A nanobody against a YCII-related domain-containing protein

The surface that this nanobody covered on its target, a YCII-related domain-containing protein, was made up of a helix rich in nonpolar side chains, the strands beside it, and two loops bearing polar and charged groups. The structures were predicted, and every effect came from comparing those predictions rather than from measurement.

The target sequence was: MLEDHSTPIITDEYIVQMHARAKPYSLMILKAGEARHQDGAEKILWEHAREIHALRVQGLLSIVCPVSDGSELEGIGIFNASVEEVKTIMDEHPGVNAGIFVYEIHPCRGFPGDSLPEERAT

The starting nanobody, numbered sequentially rather than by an antibody scheme, was: EVQLVESGGGLVQAGGSLGLSCSASGLTFGLNDMGWYRQAPGKQREFVARILPDGETFYADTVKGRFTISRDNAKNTVYLQMNSLKPEDTAVYYCSSQILGWIDYWGQGTLVTVSS

Predicted complex (target, then binder):
């Protein structure tokens, strides 16, 4: 178990303790819809962004990452809410209502306190 | 108001090269993803290339190795160098700007015709 690579400072006990701390969240995957690149959509896209930031401020959307590689994957989000609650939120979302985006929601587990750091680890 | 103005389109023979540019105004250029899409007659607009504020680039598979995107933040300009052009590259090329991938702005397009 603690083999010589060990560097690992990661023990079986640590893993068990971390797993005991895991909590349920919901993963939202945002994808391009049929109307993704329609002309004149900028007002709707501003409302999409406004709603996403409202969800962040409310504490419902803990991490959001727009995807920038030009694929049909537009972004991901980690919600502090159930799958059913996120479906209700997303079904009312301006970008979804306009057919610009489609989404999937999946239950997932995560570790409270995880965050996107500002700086590279030393 | 955001304005994106493409230039450099025209007629070129297969195997040739062409450079496009796009001047941007009305936005904070250094914070935006910049990119190029194209649309051939009767087809949907398709992704060509994107360059992030930090200079990271992404390309459609159909142009990888032949096209190069670059940006000059001091001039608020994004470029697309197109080499080894093929007739299937014929399209209207659109400059795009995205705030974090969420808010899209588009230019009016510039026509590139590649003859055999």
């Amino acid at each position: 178990m603690l083999e010589d690579h060990s560097t690992p400072i990661i023990t079986d006990e640590y893993i068990v303790q971390m797993h005991a701390r895991a909590k349920p969240y919901s993963l939202m995957i945002l994808k391009a819809g049929e109307a993704r690149h329609q002309d004149g959509a900028e007002k709707i896209l501003w409302e999409h962004a406004r709603e996403i930031h409202a969800l962040r401020v409310q504490g419902l959307l803990s991490i959001v990452c727009p995807v920038s590689d030009g694929s049909e994957l537009e972004g991901i989000g980690i919600f502090n809410a159930s799958v059913e609650e996120v479906k209700t939120i997303m079904d009312e979302h301006p970008g979804v209502n306009a057919g610009i985006f489609v989404y999937e929601i999946h239950p997932c587990r995560g570790f409270p306190g995880d965050s996107l750091p500002e700086e590279r680890a030393t | 108001e955001v304005q994106l103005v493409e230039s450099g389109g025209g007629l070129v023979q297969a195997g040739g090269s062409l450079g496009l540019s796009c001047s941007a105004s009305g936005l904070t250029f250094g914070l935006n993803d910049m990119g190029w899409y194209r649309q051939a007659p009767g087809k949907q607009r398709e992704f060509v290339a994107r360059i992030l504020p930090d200079g990271e680039t992404f390309y459609a598979d159909t142009v990888k190795g032949r096209f190069t995107i670059s940006r000059d933040n001091a001039k608020n300009t994004v470029y697309l160098q197109m080499n080894s052009l093929k007739p299937e590259d014929t399209a209207v090329y659109y400059c795009s700007s995205q705030i974090l991938g969420w808010i899209d702005y588009w230019g009016q397009g510039t026509l590139v015709t590649v003859s055999s």

At the outset, the binder's CDR3 lay against the helix around target Trp46, while its CDR1 and CDR2 met the loop holding target Ser68 and Asp69. Each variant was built on the best design so far and compared with it.

The first variant combined Phe58Tyr in CDR2 with Ile103Asp in CDR3. The phenylalanine had rested on target Asp69, the isoleucine on Leu45 and Trp46. With these swapped in, the nanobody ended up a weaker predicted binder, with no reliable pose. A carboxylate probably suited that greasy patch poorly, though the tyrosine may have contributed.

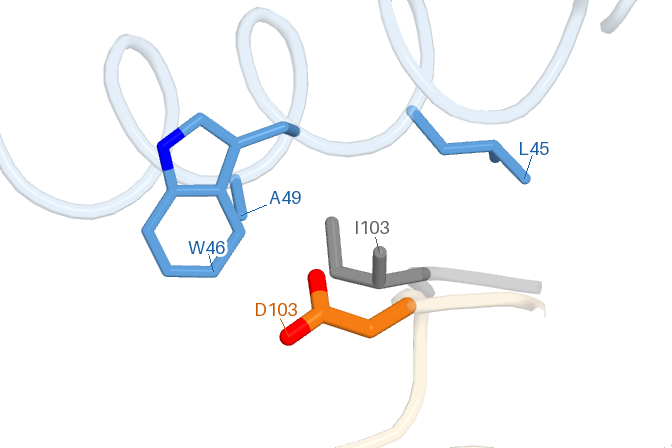
Ile103Asp is shown by target Leu45, Trp46 and Ala49, with the old side chain gray, the new one orange and target residues blue. In every panel, a dashed line is a polar contact in that particular model; the description keeps to bonds found in a majority of the models.

Next came Leu100Ala and Ile103Val in CDR3, where the leucine had grazed target Pro66 and the isoleucine lay on Leu45 and Trp46. The pair appeared to improve predicted binding and was carried forward. Ala100 now met target Trp46, and Val103 added Glu42 to its partners. Binder Trp102 left target His53 but reached Leu30 and gained hydrogen bonds involving Arg36 and Glu74. Smaller side chains may have let the loop settle more snugly.

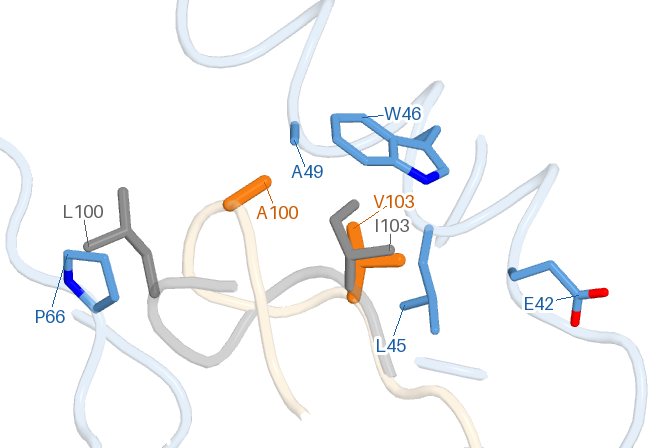
Ile103Val and Leu100Ala are shown with target Glu42, Leu45, Trp46 and Pro66.

Thr28Ile in CDR1 and Pro53Arg in CDR2 replaced residues with no lasting hold on the target. Predicted binding with them worsened sharply, and the binder could not be placed with confidence. The contacts offered no explanation.

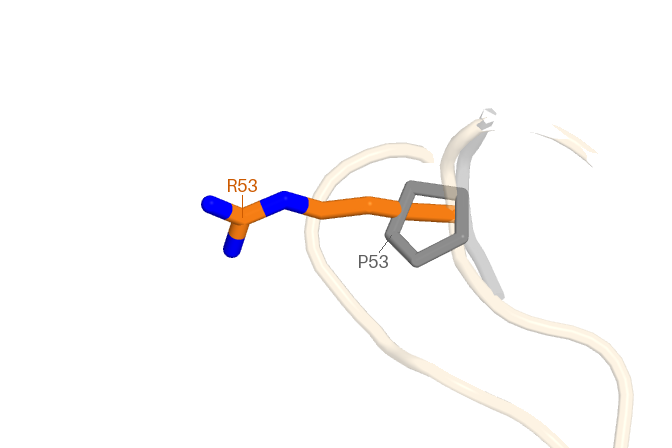
Pro53Arg is overlaid on the earlier pose, with no target residue near enough to draw.

Phe58His and Val103Ile altered the ring on target Asp69 and the valine on Glu42, Leu45 and Trp46. Swapping them in gave a weaker binder in the model. His58 found no steady partner, while Ile103 kept Leu45 but traded the others for target Phe101. This suggested a shifted binder, for which either substitution could have been responsible.

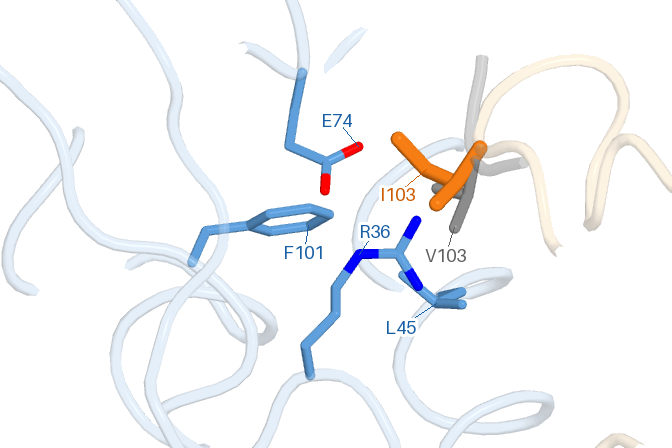
Val103Ile is shown by target Arg36, Leu45, Glu74 and Phe101, with the old binder laid onto the new pose.

Phe58His was then paired with Val103Met, again changing the residues on target Asp69 and the helix. The combination appeared to impair predicted binding severely, leaving no trustworthy pose. Since the previous variant also carried His58, methionine seemed to be tolerated less well than isoleucine, perhaps because it is longer and more flexible.

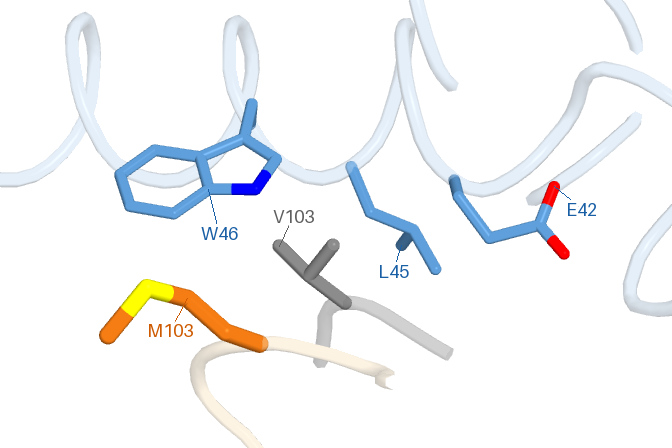
Val103Met is shown with target Glu42, Leu45 and Trp46.

Phe58Leu removed the ring beside target Asp69, and Gly101Ser replaced a CDR3 glycine that brushed Pro66. Computed binding with these fell steeply, and no dependable pose emerged. Leucine lacks a flat face, and serine may have restricted a backbone turn that glycine allowed.

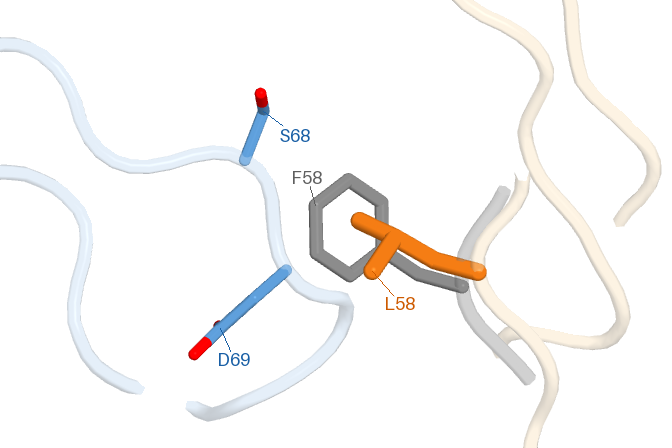
Phe58Leu is shown beside target Ser68 and Asp69.

Arg50Tyr and Phe58Arg both lay in CDR2. Arg50 had leaned on target Ser68 and hydrogen-bonded to its backbone, while Phe58 covered Asp69. With these swapped in, the nanobody became a far weaker predicted binder, and its position was uncertain. An arginine near an aspartate might sound attractive, but any gain was presumably outweighed by losing the original side chains.

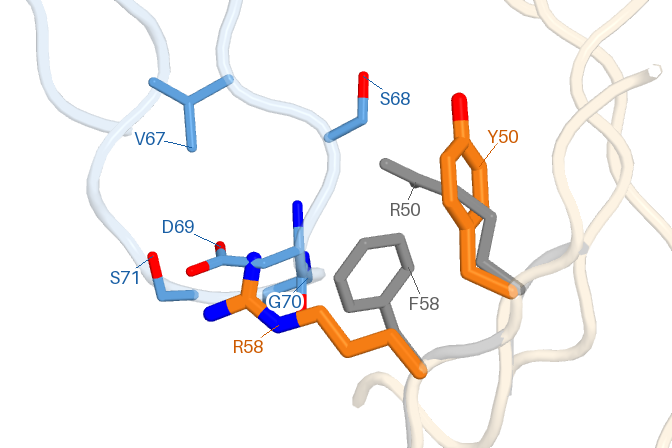
Arg50Tyr and Phe58Arg are overlaid on the earlier pose, along target Val67 to Ser71.

Ile99Val and Ala100Leu changed neighboring CDR3 residues that both touched target Trp46. They appeared to weaken modelled binding greatly, and no convincing pose was found. Valine may have fallen short of the tryptophan, or the restored leucine may have crowded the loop, consistent with the earlier gain when positions 100 and 103 shrank together.

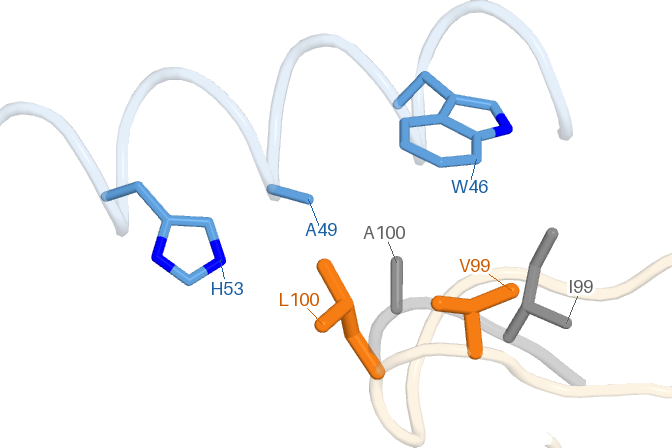
Ala100Leu and Ile99Val are shown with target Trp46, Ala49 and His53.

Arg50Leu replaced the residue bonded to the backbone of target Ser68, and Tyr105His replaced a CDR3 ring that lay against Glu42 and hydrogen-bonded to Trp46. Predicted binding with this pair dropped a long way, without a reliable pose. Leucine's side chain cannot form hydrogen bonds and histidine has less reach than tyrosine, so both interactions may have been lost.

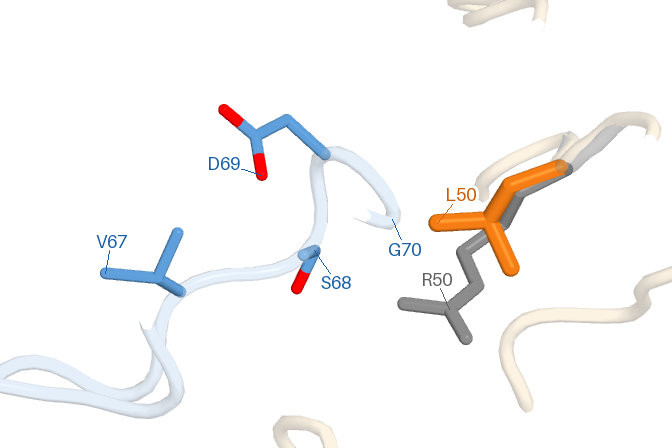
Arg50Leu is overlaid on the earlier pose, near target Val67 to Gly70.

Phe58Tyr and Val103Ile each enlarged a side chain a little, one on target Asp69 and the other on Glu42, Leu45 and Trp46. Swapping them in left a weaker binder in the prediction. Tyr58 stayed on Asp69, and Ile103 exchanged Glu42 for Ala49. Binder Leu52 regained an earlier contact with target Ser68, but Asp33 lost its hydrogen bond to that serine and Ala100 came off Trp46. The added bulk may have nudged the binder out of place.

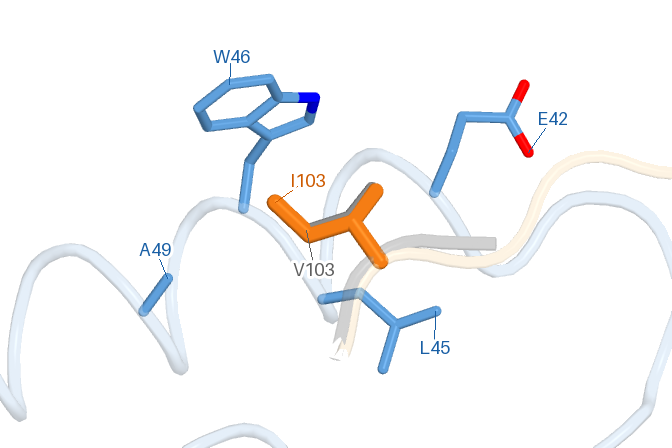
Val103Ile is shown with target Glu42, Leu45, Trp46 and Ala49.

Gly101Pro and Val103Ala changed the glycine skimming target Pro66 and the valine on the helix. Together they appeared to impair predicted binding badly, and the pose became uncertain. Proline, like serine, limits the backbone more than glycine does, and alanine may have been too small to cover Leu45 and Trp46.

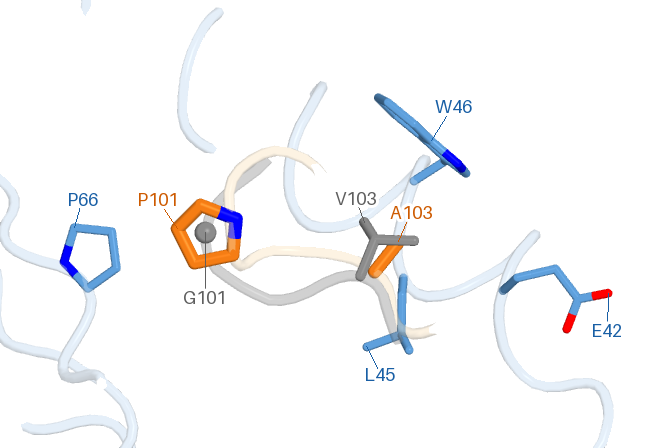
Val103Ala and Gly101Pro are overlaid on the earlier pose, by target Glu42, Leu45, Trp46 and Pro66.

Trp102Leu and Asp104Glu fell in the middle of CDR3. The tryptophan had nestled among target Leu30, His48, Ala49, Ile52, Val64, Pro66, Glu74 and Phe101, while the aspartate formed a salt bridge with Arg36 and a hydrogen bond with His37. Modelled binding with these worsened greatly, and no credible pose remained. Leucine probably could not fill that largely nonpolar pocket, though the longer glutamate may also have cost something.

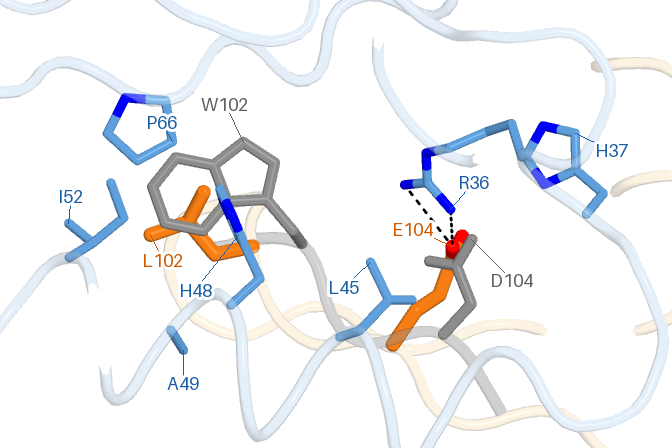
Trp102Leu and Asp104Glu are shown with target Arg36, His37, His48, Ile52 and Pro66.

Gly30Ser changed a CDR1 residue with no steady contact, and Gln98Arg a CDR3 residue that only grazed target Arg36 and Ser68. With these swapped in, the nanobody ended up a much stronger predicted binder, and both were kept. Ser30 still had no stable partner, but Arg98 formed a salt bridge with target Glu74. That bridge was the likeliest source of the gain, despite the like charge of target Arg36 nearby and the loss of the hydrogen bonds from binder Asp33 to Ser68 and Asp104 to His37.

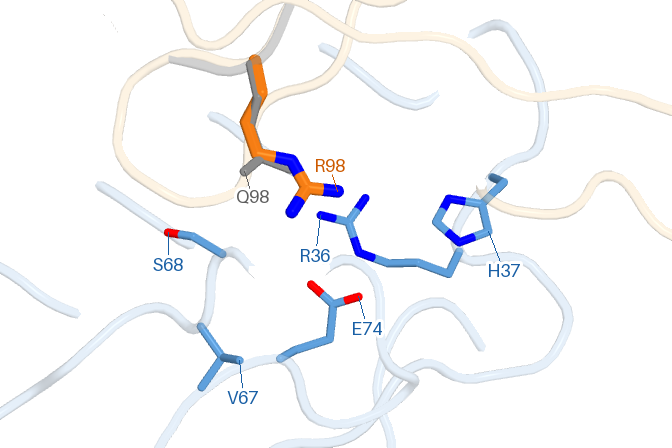
Gln98Arg is shown with target Arg36, Ser68 and Glu74.

Leu52Asn and Pro53Arg sat side by side in CDR2, where the leucine just reached target Ser68 and the proline had no regular partner. They appeared to improve computed binding and were retained. Neither new residue made a steady contact, so the effect was probably indirect. Binder Asp33 recovered its hydrogen bond to Ser68, and Arg50 and Arg98 closed on that serine as Phe58 moved off it. Arg53 had earlier accompanied a large loss, so its effect seemed to depend on context, or else Thr28Ile had caused that loss.

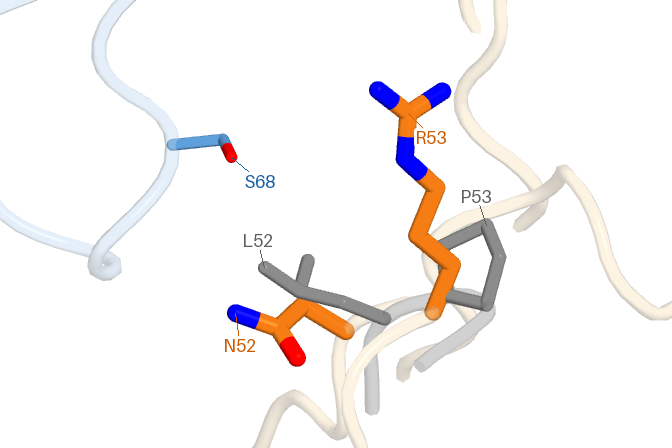
Leu52Asn and Pro53Arg are shown near target Ser68.

Phe58Trp and Val103Ile enlarged the ring on target Asp69 and the valine, which by then rested on Leu45 and Trp46. Predicted binding with them worsened. Both new residues kept the same partners, so the contacts did not explain the decline, although the extra bulk had brought no new ones.

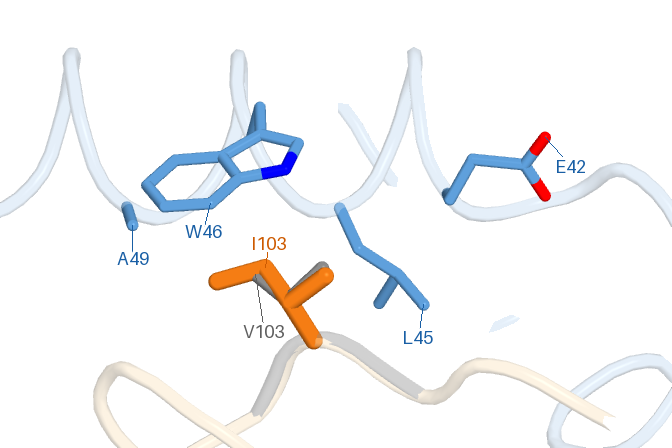
Val103Ile is shown against target Glu42, Leu45, Trp46 and Ala49.

Phe58Val and Ile99Met replaced the residues lying on target Asp69 and Trp46, respectively. Swapping them in produced a far weaker binder in the model. Both contacts persisted, leaving the cause unclear, though a small valine and a flexible methionine may have fitted those surfaces less closely.

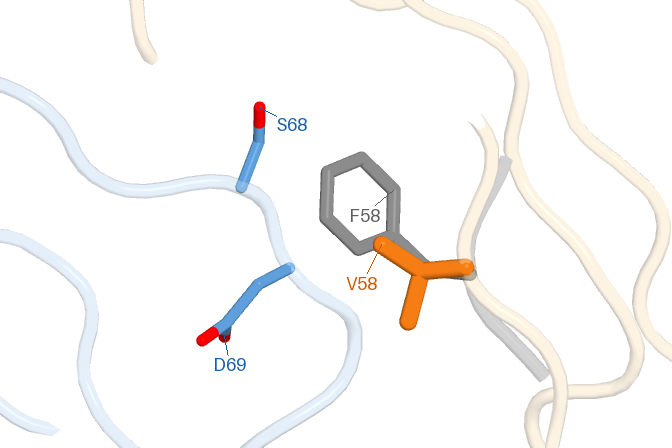
Phe58Val is shown with target Ser68 and Asp69.

The best design overall carried Gly30Ser, Leu52Asn, Pro53Arg, Gln98Arg, Leu100Ala and Ile103Val. It had a confidently modelled interface and was predicted to bind far better than the starting nanobody.

Its sequence was: EVQLVESGGGLVQAGGSLGLSCSASGLTFSLNDMGWYRQAPGKQREFVARINRDGETFYADTVKGRFTISRDNAKNTVYLQMNSLKPEDTAVYYCSSRIAGWVDYWGQGTLVTVSS

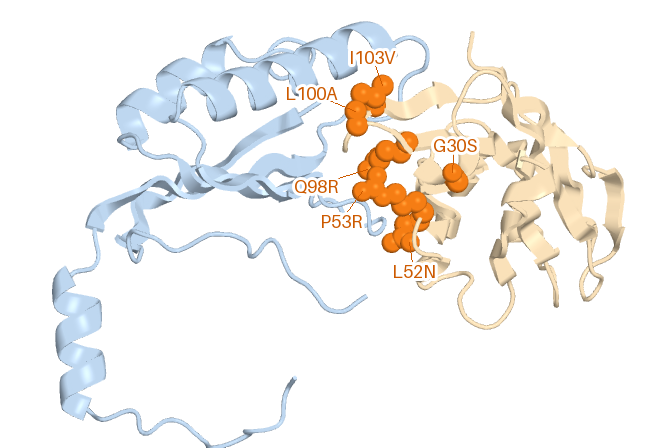
The whole final complex is shown with the target pale blue, the binder pale orange and the side chains that differ from the start as orange spheres.

So what did this target want? Substitutions always came in pairs, so single preferences remained inferences. The predictions favored a CDR3 with tryptophan at 102 in the pocket between helix and strands, flexible glycine at 101, and compact nonpolar residues against target Trp46: isoleucine at 99, alanine at 100 and valine at 103. Around that core they favored matched polar groups, with binder Arg98 on target Glu74, Asp104 on Arg36, and Tyr105 hydrogen-bonded to Trp46.

At the target's Ser68 loop, the preferred arrangement had hydrogen bonds from binder Asp33 and Arg50, and phenylalanine at 58 on Asp69. The binder's framework, never varied, supplied Tyr37 and Trp106 against target His37, Arg45 against Asp39, and Phe47 against Gly70. The predictions argued against replacing Arg50 or Phe58, shrinking Trp102, constraining Gly101, restoring bulk at 100, or giving 103 a charge or a side chain larger or smaller than valine.